# Reading a minibinder's interface with DNA polymerase III subunit delta

The target is the delta subunit of Staphylococcus DNA polymerase III, part of the machinery that loads the sliding clamp onto DNA.

Target sequence, possibly a single domain: NRSLEHNLFLLTEYIQKNNKVKAIQLVKDLIAMKEEPIKLLALITSNYRLFYQSKILSQKGYSGQQIAKTINVHPYRVKLALNQARHYHLESLLNIIDSCAETDYKLKSSYMDKQLILELFILSL

The starting design is an 84-residue minibinder: MARRRSRRERIPNLVPLFPAIVAAAPAVKNGASKKEIKKKLKKVEEELEKIDEEDAGRMMYIIGGDEAMTEVFAKQYSKVRRRR

This is the structural model for those sequences.
Amino acid sequence: NRSLEHNLFLLTEYIQKNNKVKAIQLVKDLIAMKEEPIKLLALITSNYRLFYQSKILSQKGYSGQQIAKTINVHPYRVKLALNQARHYHLESLLNIIDSCAETDYKLKSSYMDKQLILELFILSL
Amino acid sequence: MARRRSRRERIPNLVPLFPAIVAAAPAVKNGASKKEIKKKLKKVEEELEKIDEEDAGRMMYIIGGDEAMTEVFAKQYSKVRRRR
Repeated sequence: NRSLEHNLFLLTEYIQKNNKVKAIQLVKDLIAMKEEPIKLLALITSNYRLFYQSKILSQKGYSGQQIAKTINVHPYRVKLALNQARHYHLESLLNIIDSCAETDYKLKSSYMDKQLILELFILSL
Repeated sequence: MARRRSRRERIPNLVPLFPAIVAAAPAVKNGASKKEIKKKLKKVEEELEKIDEEDAGRMMYIIGGDEAMTEVFAKQYSKVRRRR
């Protein structure tokens, strides 16, 4: 099986390409494989955080290896993050991260089905 | 969280804050000179003065649990709030 980290990068790629059908199906598959929606959201958040951090540091002149050392992430992950981040404005990444925070609150405080909350979040991106 | 601010209202002020935190965190962690640490922390403080509480919350989410960055942010944000 693909690692969870790999699946979450694939998910962000589907979202970036506006392939909501595949993004939703991947979320459904992961939950069917016993992944917790709150944990999935945390990992999604981590990826968008990495995109933002990498993009803004790159704009300040940091190399990919300097970024990796600075934020304590493997250089290969920074390379992948920069490739995806070039498709986003910083404002877009901030808004996605804001939506992650809102969804995290909903998952912890709402009696709605957690999978539905996560799927609606994906559709809103 | 029910409240949303328009994304168009606030982006320019957040852009310099994260790099300032990034520059300060290793200096504090690795024991740069006290003069350099103070200079970098002052820069963080200056950028924090330009943002509101909602944007401060966003920055905490962007930092994402990094211990050194969290310490820098929390300390400097407390100073800014105390002066207001």

The target's site is mostly helical. One stretch runs from T45 through R49, Y52, Q53, I56 and L57 to K60, with loop residue Y62 and the K69–I71 segment beyond it. Another runs from L90 to A101 and includes the acidic E91 and D98.

Every structure and binding effect described here is inferred by computation, and none has been observed in an experiment.

## Step 1: F18→K

The binder's F18, in helix 2, rests against the target's Q53, I56 and L57. The mutation replaces its ring with a flexible, positively charged chain.

It would seem that F18→K leaves predicted affinity far lower, and the starting design stays. No reliable bound arrangement emerges, probably because a charge is costly to bury against isoleucine and leucine.

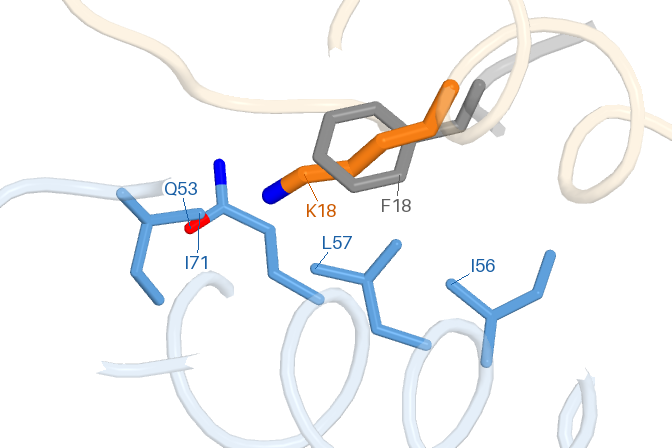
F18→K laid onto the earlier design's pose beside target Q53, I56, L57 and I71, with the old side chain gray, the new one orange and the target's residues blue. Here and below, any dashes link polar atoms that lie close in one sampled model; the text follows the consensus of the predictions, so the two can differ.

## Step 2: I62→Q

In binder helix 4, I62 sits against the target's Y52 and L94, while its backbone hydrogen-bonds to R49 and Q53.

The I62→Q variant is predicted to perform far worse than the best design so far and is dropped. Its placement on the target becomes uncertain. Glutamine could offer the same backbone bonds, so the likely problem is a polar amide where a branched hydrocarbon used to fit.

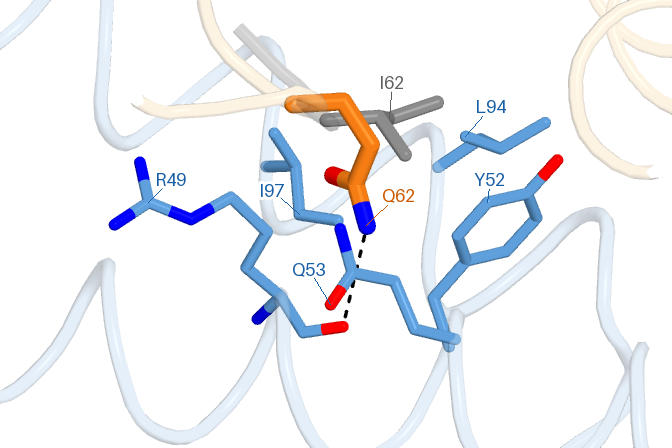
I62→Q with target R49, Y52, Q53, L94 and I97.

## Step 3: F18→Y

This mutation adds a hydroxyl to the binder ring that lies on the target's Q53, I56 and L57.

The computed effect of F18→Y on binding is detrimental, so phenylalanine stays. Tyrosine touches Y52, Q53 and I56 and hydrogen-bonds to Q53, but it loses L57. The binder's M69 also leaves the target's I71. The new bond apparently does not repay the lost nonpolar contact.

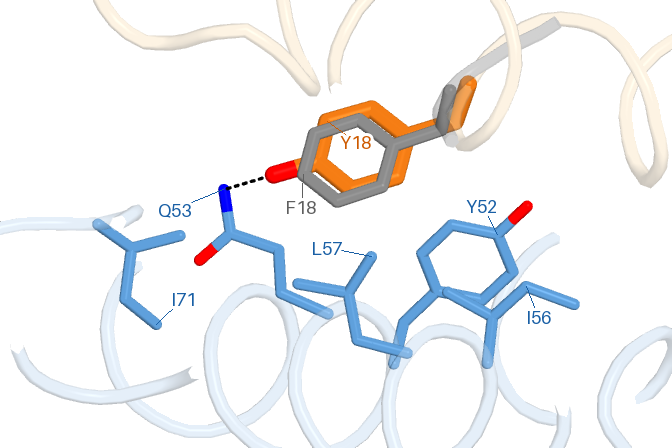
F18→Y with target Y52, Q53, I56, L57 and I71.

## Step 4: M1→V

M1, at the binder's N-terminus, has no lasting contact with the target.

Carrying M1→V, the binder is expected to attach about as firmly as before, and the mutation is not kept. Valine finds no partner either. Binder R7 loses target N95 and binder M69 loses target I71, which suggests that those contacts matter little.

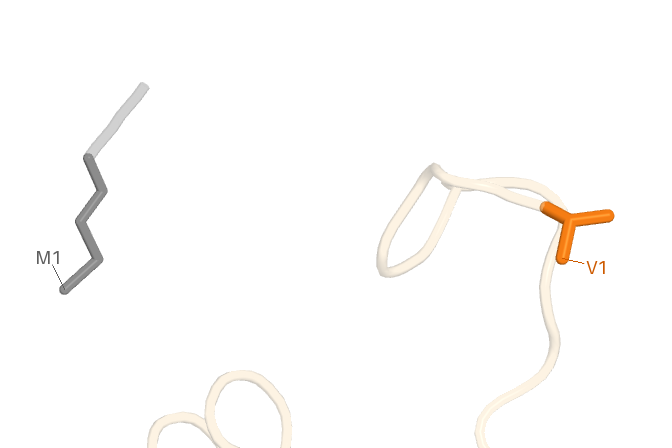
M1→V, with the old binder laid onto the new pose and no target residue close enough to draw.

## Step 5: F18→R

Arginine puts a flat, charged group where the binder's F18 meets the target's Q53, I56 and L57.

F18→R makes for a far worse binder in the prediction and is discarded. As with lysine, no dependable pose appears. A flat shape seems to be no substitute for a nonpolar ring.

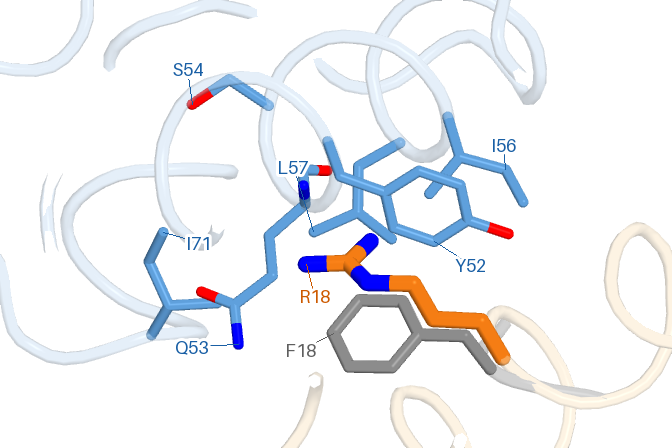
F18→R laid onto the earlier design's pose, with target Y52, Q53, S54, I56, L57 and I71.

## Step 6: V22→M

One helical turn past F18, the binder's V22 nestles among the target's L57, Y62 and T70. Methionine is also nonpolar, but longer and unbranched.

V22→M appears to leave modelled affinity far lower, so valine remains. The complex can no longer be predicted with confidence. The space may simply be too tight for a longer side chain.

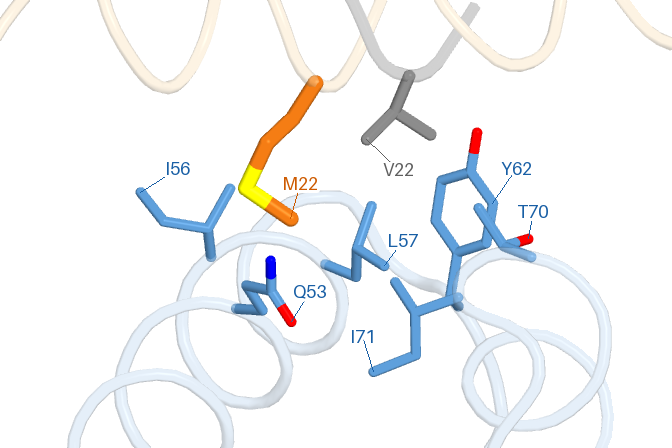
V22→M with target Q53, I56, L57, Y62, T70 and I71.

## Step 7: M1→W

Here the binder's first residue, which makes no steady contact, becomes a bulky tryptophan.

The M1→W variant is predicted to perform on par with the best design so far, which stays unchanged. Tryptophan does not settle on the target, and binder R7 again lets go of target N95. This position seems to lie outside the interface.

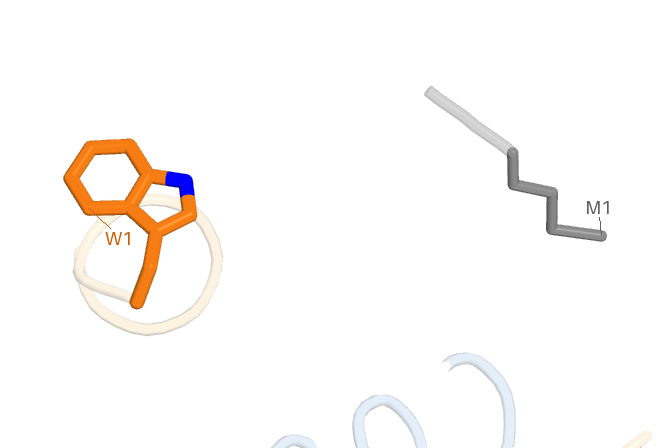
M1→W, with the old binder laid onto the new pose and no target residue within drawing range.

## Step 8: F18→S

Small, polar serine replaces the binder's ring against the target's Q53, I56 and L57.

The predicted effect of F18→S is strongly detrimental, and it is set aside. Once more there is no trustworthy pose. Serine is uncharged, so charge alone cannot explain this position. Taken together, the substitutions suggest a need for a large, wholly nonpolar side chain.

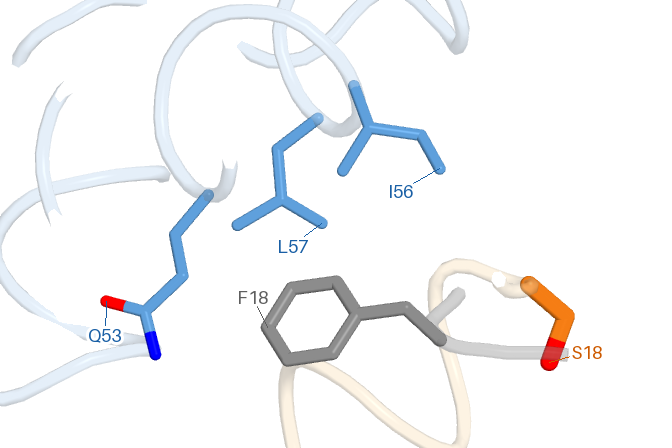
F18→S with target Q53, I56 and L57.

## Step 9: Y61→F

The binder's Y61, in helix 4, lies across the target's T45, I97, C100 and A101, and its backbone hydrogen-bonds to R49. Phenylalanine lacks only the hydroxyl.

With Y61→F, the binder is expected to hold on about as firmly, and tyrosine is retained. The ring keeps its contacts except for C100, and the backbone bond survives. Elsewhere, binder I62 loses its bond to target R49, and binder R7 loses target N95. The hydroxyl appears dispensable.

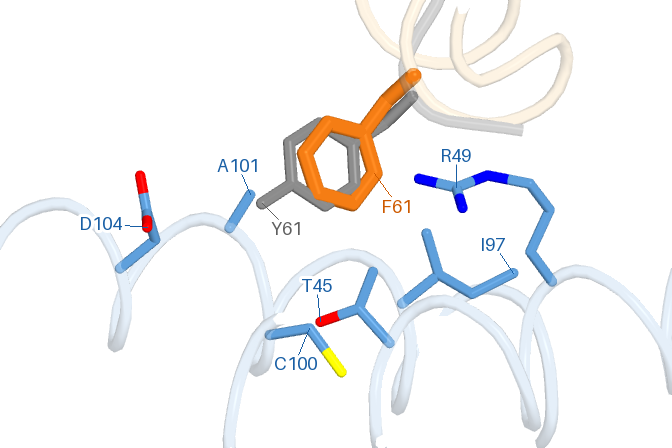
Y61→F with target T45, R49, I97, C100, A101 and D104.

## Step 10: I63→L

Also in helix 4, the binder's I63 only grazes the target's R49 and Q53.

I63→L makes for a better predicted binder and becomes the best design so far. Leucine's contact is just as faint. Binder R58 gains contact with target L94, while the R7 and M69 contacts with target N95 and I71 disappear. These shifts do not clearly explain the gain. Leucine generally suits helices better than isoleucine and may steady this one.

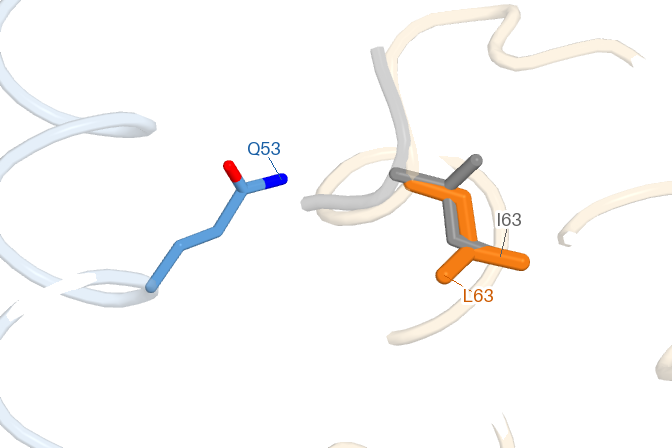
I63→L with target Q53.

## Step 11: P26→T

The binder's P26 lies in helix 2 and has no consistent partner on the target.

It would seem that P26→T raises predicted affinity, and it is carried forward alongside L63. Threonine only brushes the target's T70, which is little to account for the improvement. Replacing proline restores a backbone NH, so the helix may adopt a more favorable shape.

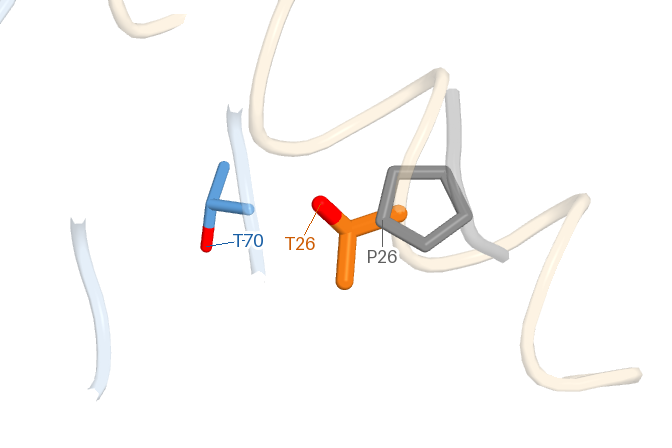
P26→T with target T70.

## Step 12: E71→R

The binder's E71, in helix 5, forms no stable contact with the target. Arginine reverses its charge.

In the model, the E71→R variant performs about as well as the best design so far and is not adopted. Arginine also stays clear of the target, which probably explains why the charge matters so little.

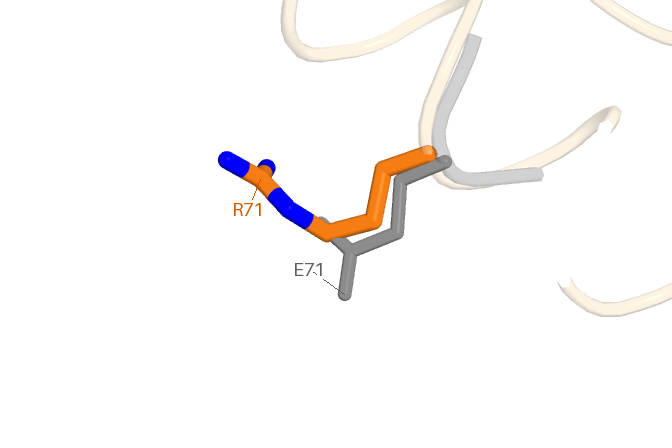
E71→R, with no target residue near enough to show.

## Step 13: R58→Y

In helix 4, the binder's R58 forms a salt bridge with the target's D98.

The computed effect of R58→Y is unfavorable, so arginine stays. Tyrosine leans on the target's I97 and D98 and hydrogen-bonds to the backbone of L94 and D98. Binder P12 reaches target E91, and binder V15 and F18 engage target Y52, although binder I62 loses its backbone bond to R49. The added contacts apparently cannot make up for that loss and the missing charge pair.

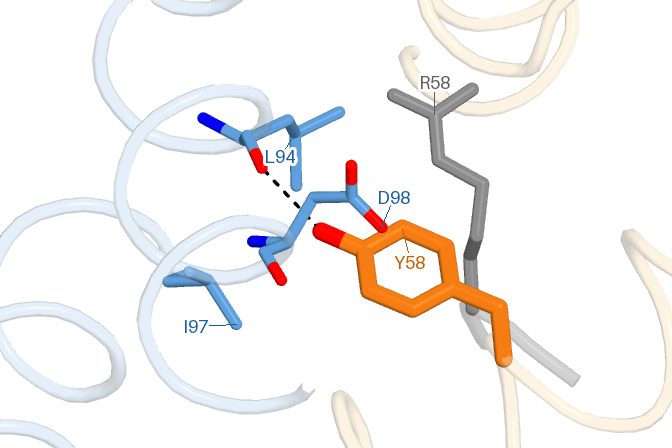
R58→Y with target L94, I97 and D98.

## Step 14: P19→Q

The binder's P19, next to F18 in helix 2, touches the target's I56 and K60.

Carrying P19→Q, the binder is predicted to attach with roughly equal firmness, and the mutation is passed over. Glutamine meets the same residues, while binder V15 moves from target L90 to I56. Removing this proline does not seem to be enough in itself.

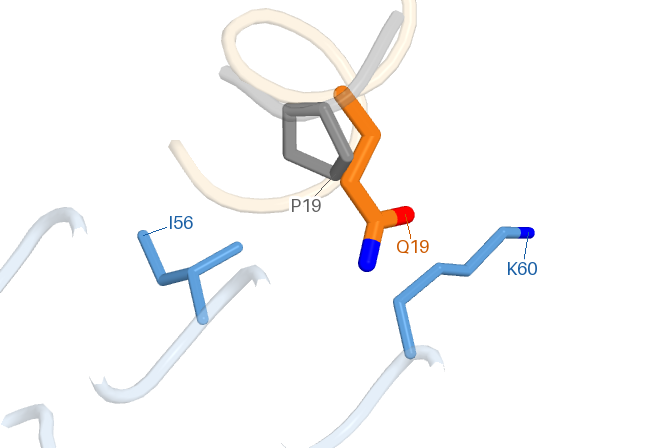
P19→Q with target I56 and K60.

## Step 15: E9→Q

In helix 1, the binder's E9 makes only glancing contact with the target's E91 and N95. Glutamine removes its negative charge.

E9→Q makes for an essentially unchanged binder in the prediction and is not kept. Glutamine has no steady contact, and any repulsion from the target's E91 was probably minor.

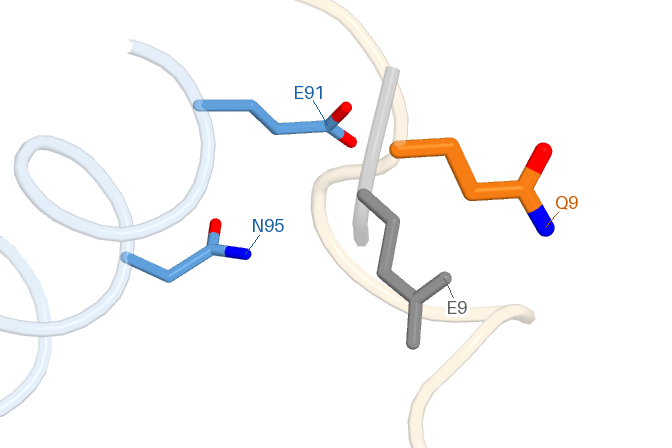
E9→Q with target E91 and N95.

## Step 16: P19→L

Now leucine replaces the binder's proline against the target's I56 and K60.

P19→L appears to leave predicted affinity higher, and it is kept. Leucine has the same partners. Binder V15 again trades target L90 for I56, and binder V22 loses target L57. Glutamine produced the same V15 shift without a gain, so the likelier explanation is leucine's nonpolar fit against I56 and the hydrocarbon part of K60.

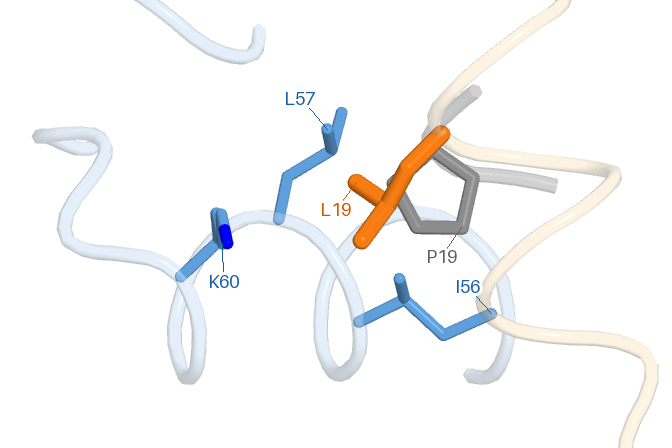
P19→L with target I56, L57 and K60.

## What this target wants from a binder

The best design overall combines I63→L, P26→T and P19→L. It is predicted to bind far better than the starting design, with a confidently modelled interface.

Final sequence: MARRRSRRERIPNLVPLFLAIVAAATAVKNGASKKEIKKKLKKVEEELEKIDEEDAGRMMYILGGDEAMTEVFAKQYSKVRRRR

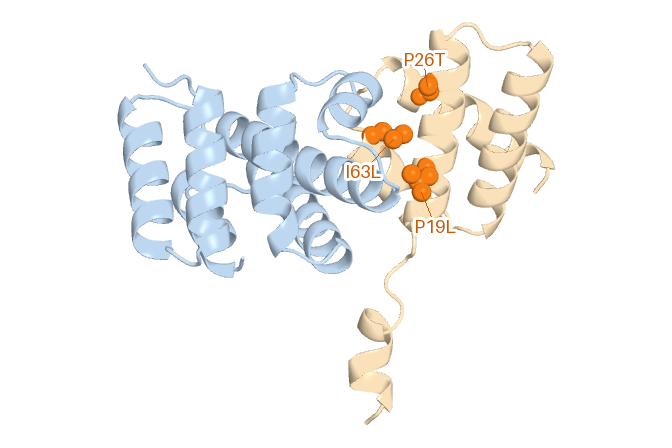
The whole final complex, with the target pale blue, the binder pale orange and the side chains that differ from the start as orange spheres.

The predictions favor an interface carried by binder helices 2 and 4. In helix 2, they favor phenylalanine at 18 against the target's Q53, I56 and L57, leucine at 19 against I56 and K60, and a compact valine at 22. In helix 4, they favor a positive arginine at 58 for the target's D98, a tyrosine or phenylalanine ring at 61 over T45, I97 and A101, and nonpolar isoleucine at 62 against Y52 and L94.

Around this core, the final model has binder I11 on target E91, P12 and L14 on target L94, V15 on target I56, and K29 hydrogen-bonded to the backbone of target K69. Threonine at binder position 26 and leucine at 63 are also favored, perhaps through helix shape, while the changes tried at 1, 9 and 71 make little difference.

The predictions argue against charged or polar groups at binder position 18, a polar side chain at 62, a longer one at 22, and trading the salt bridge at 58 for an aromatic ring.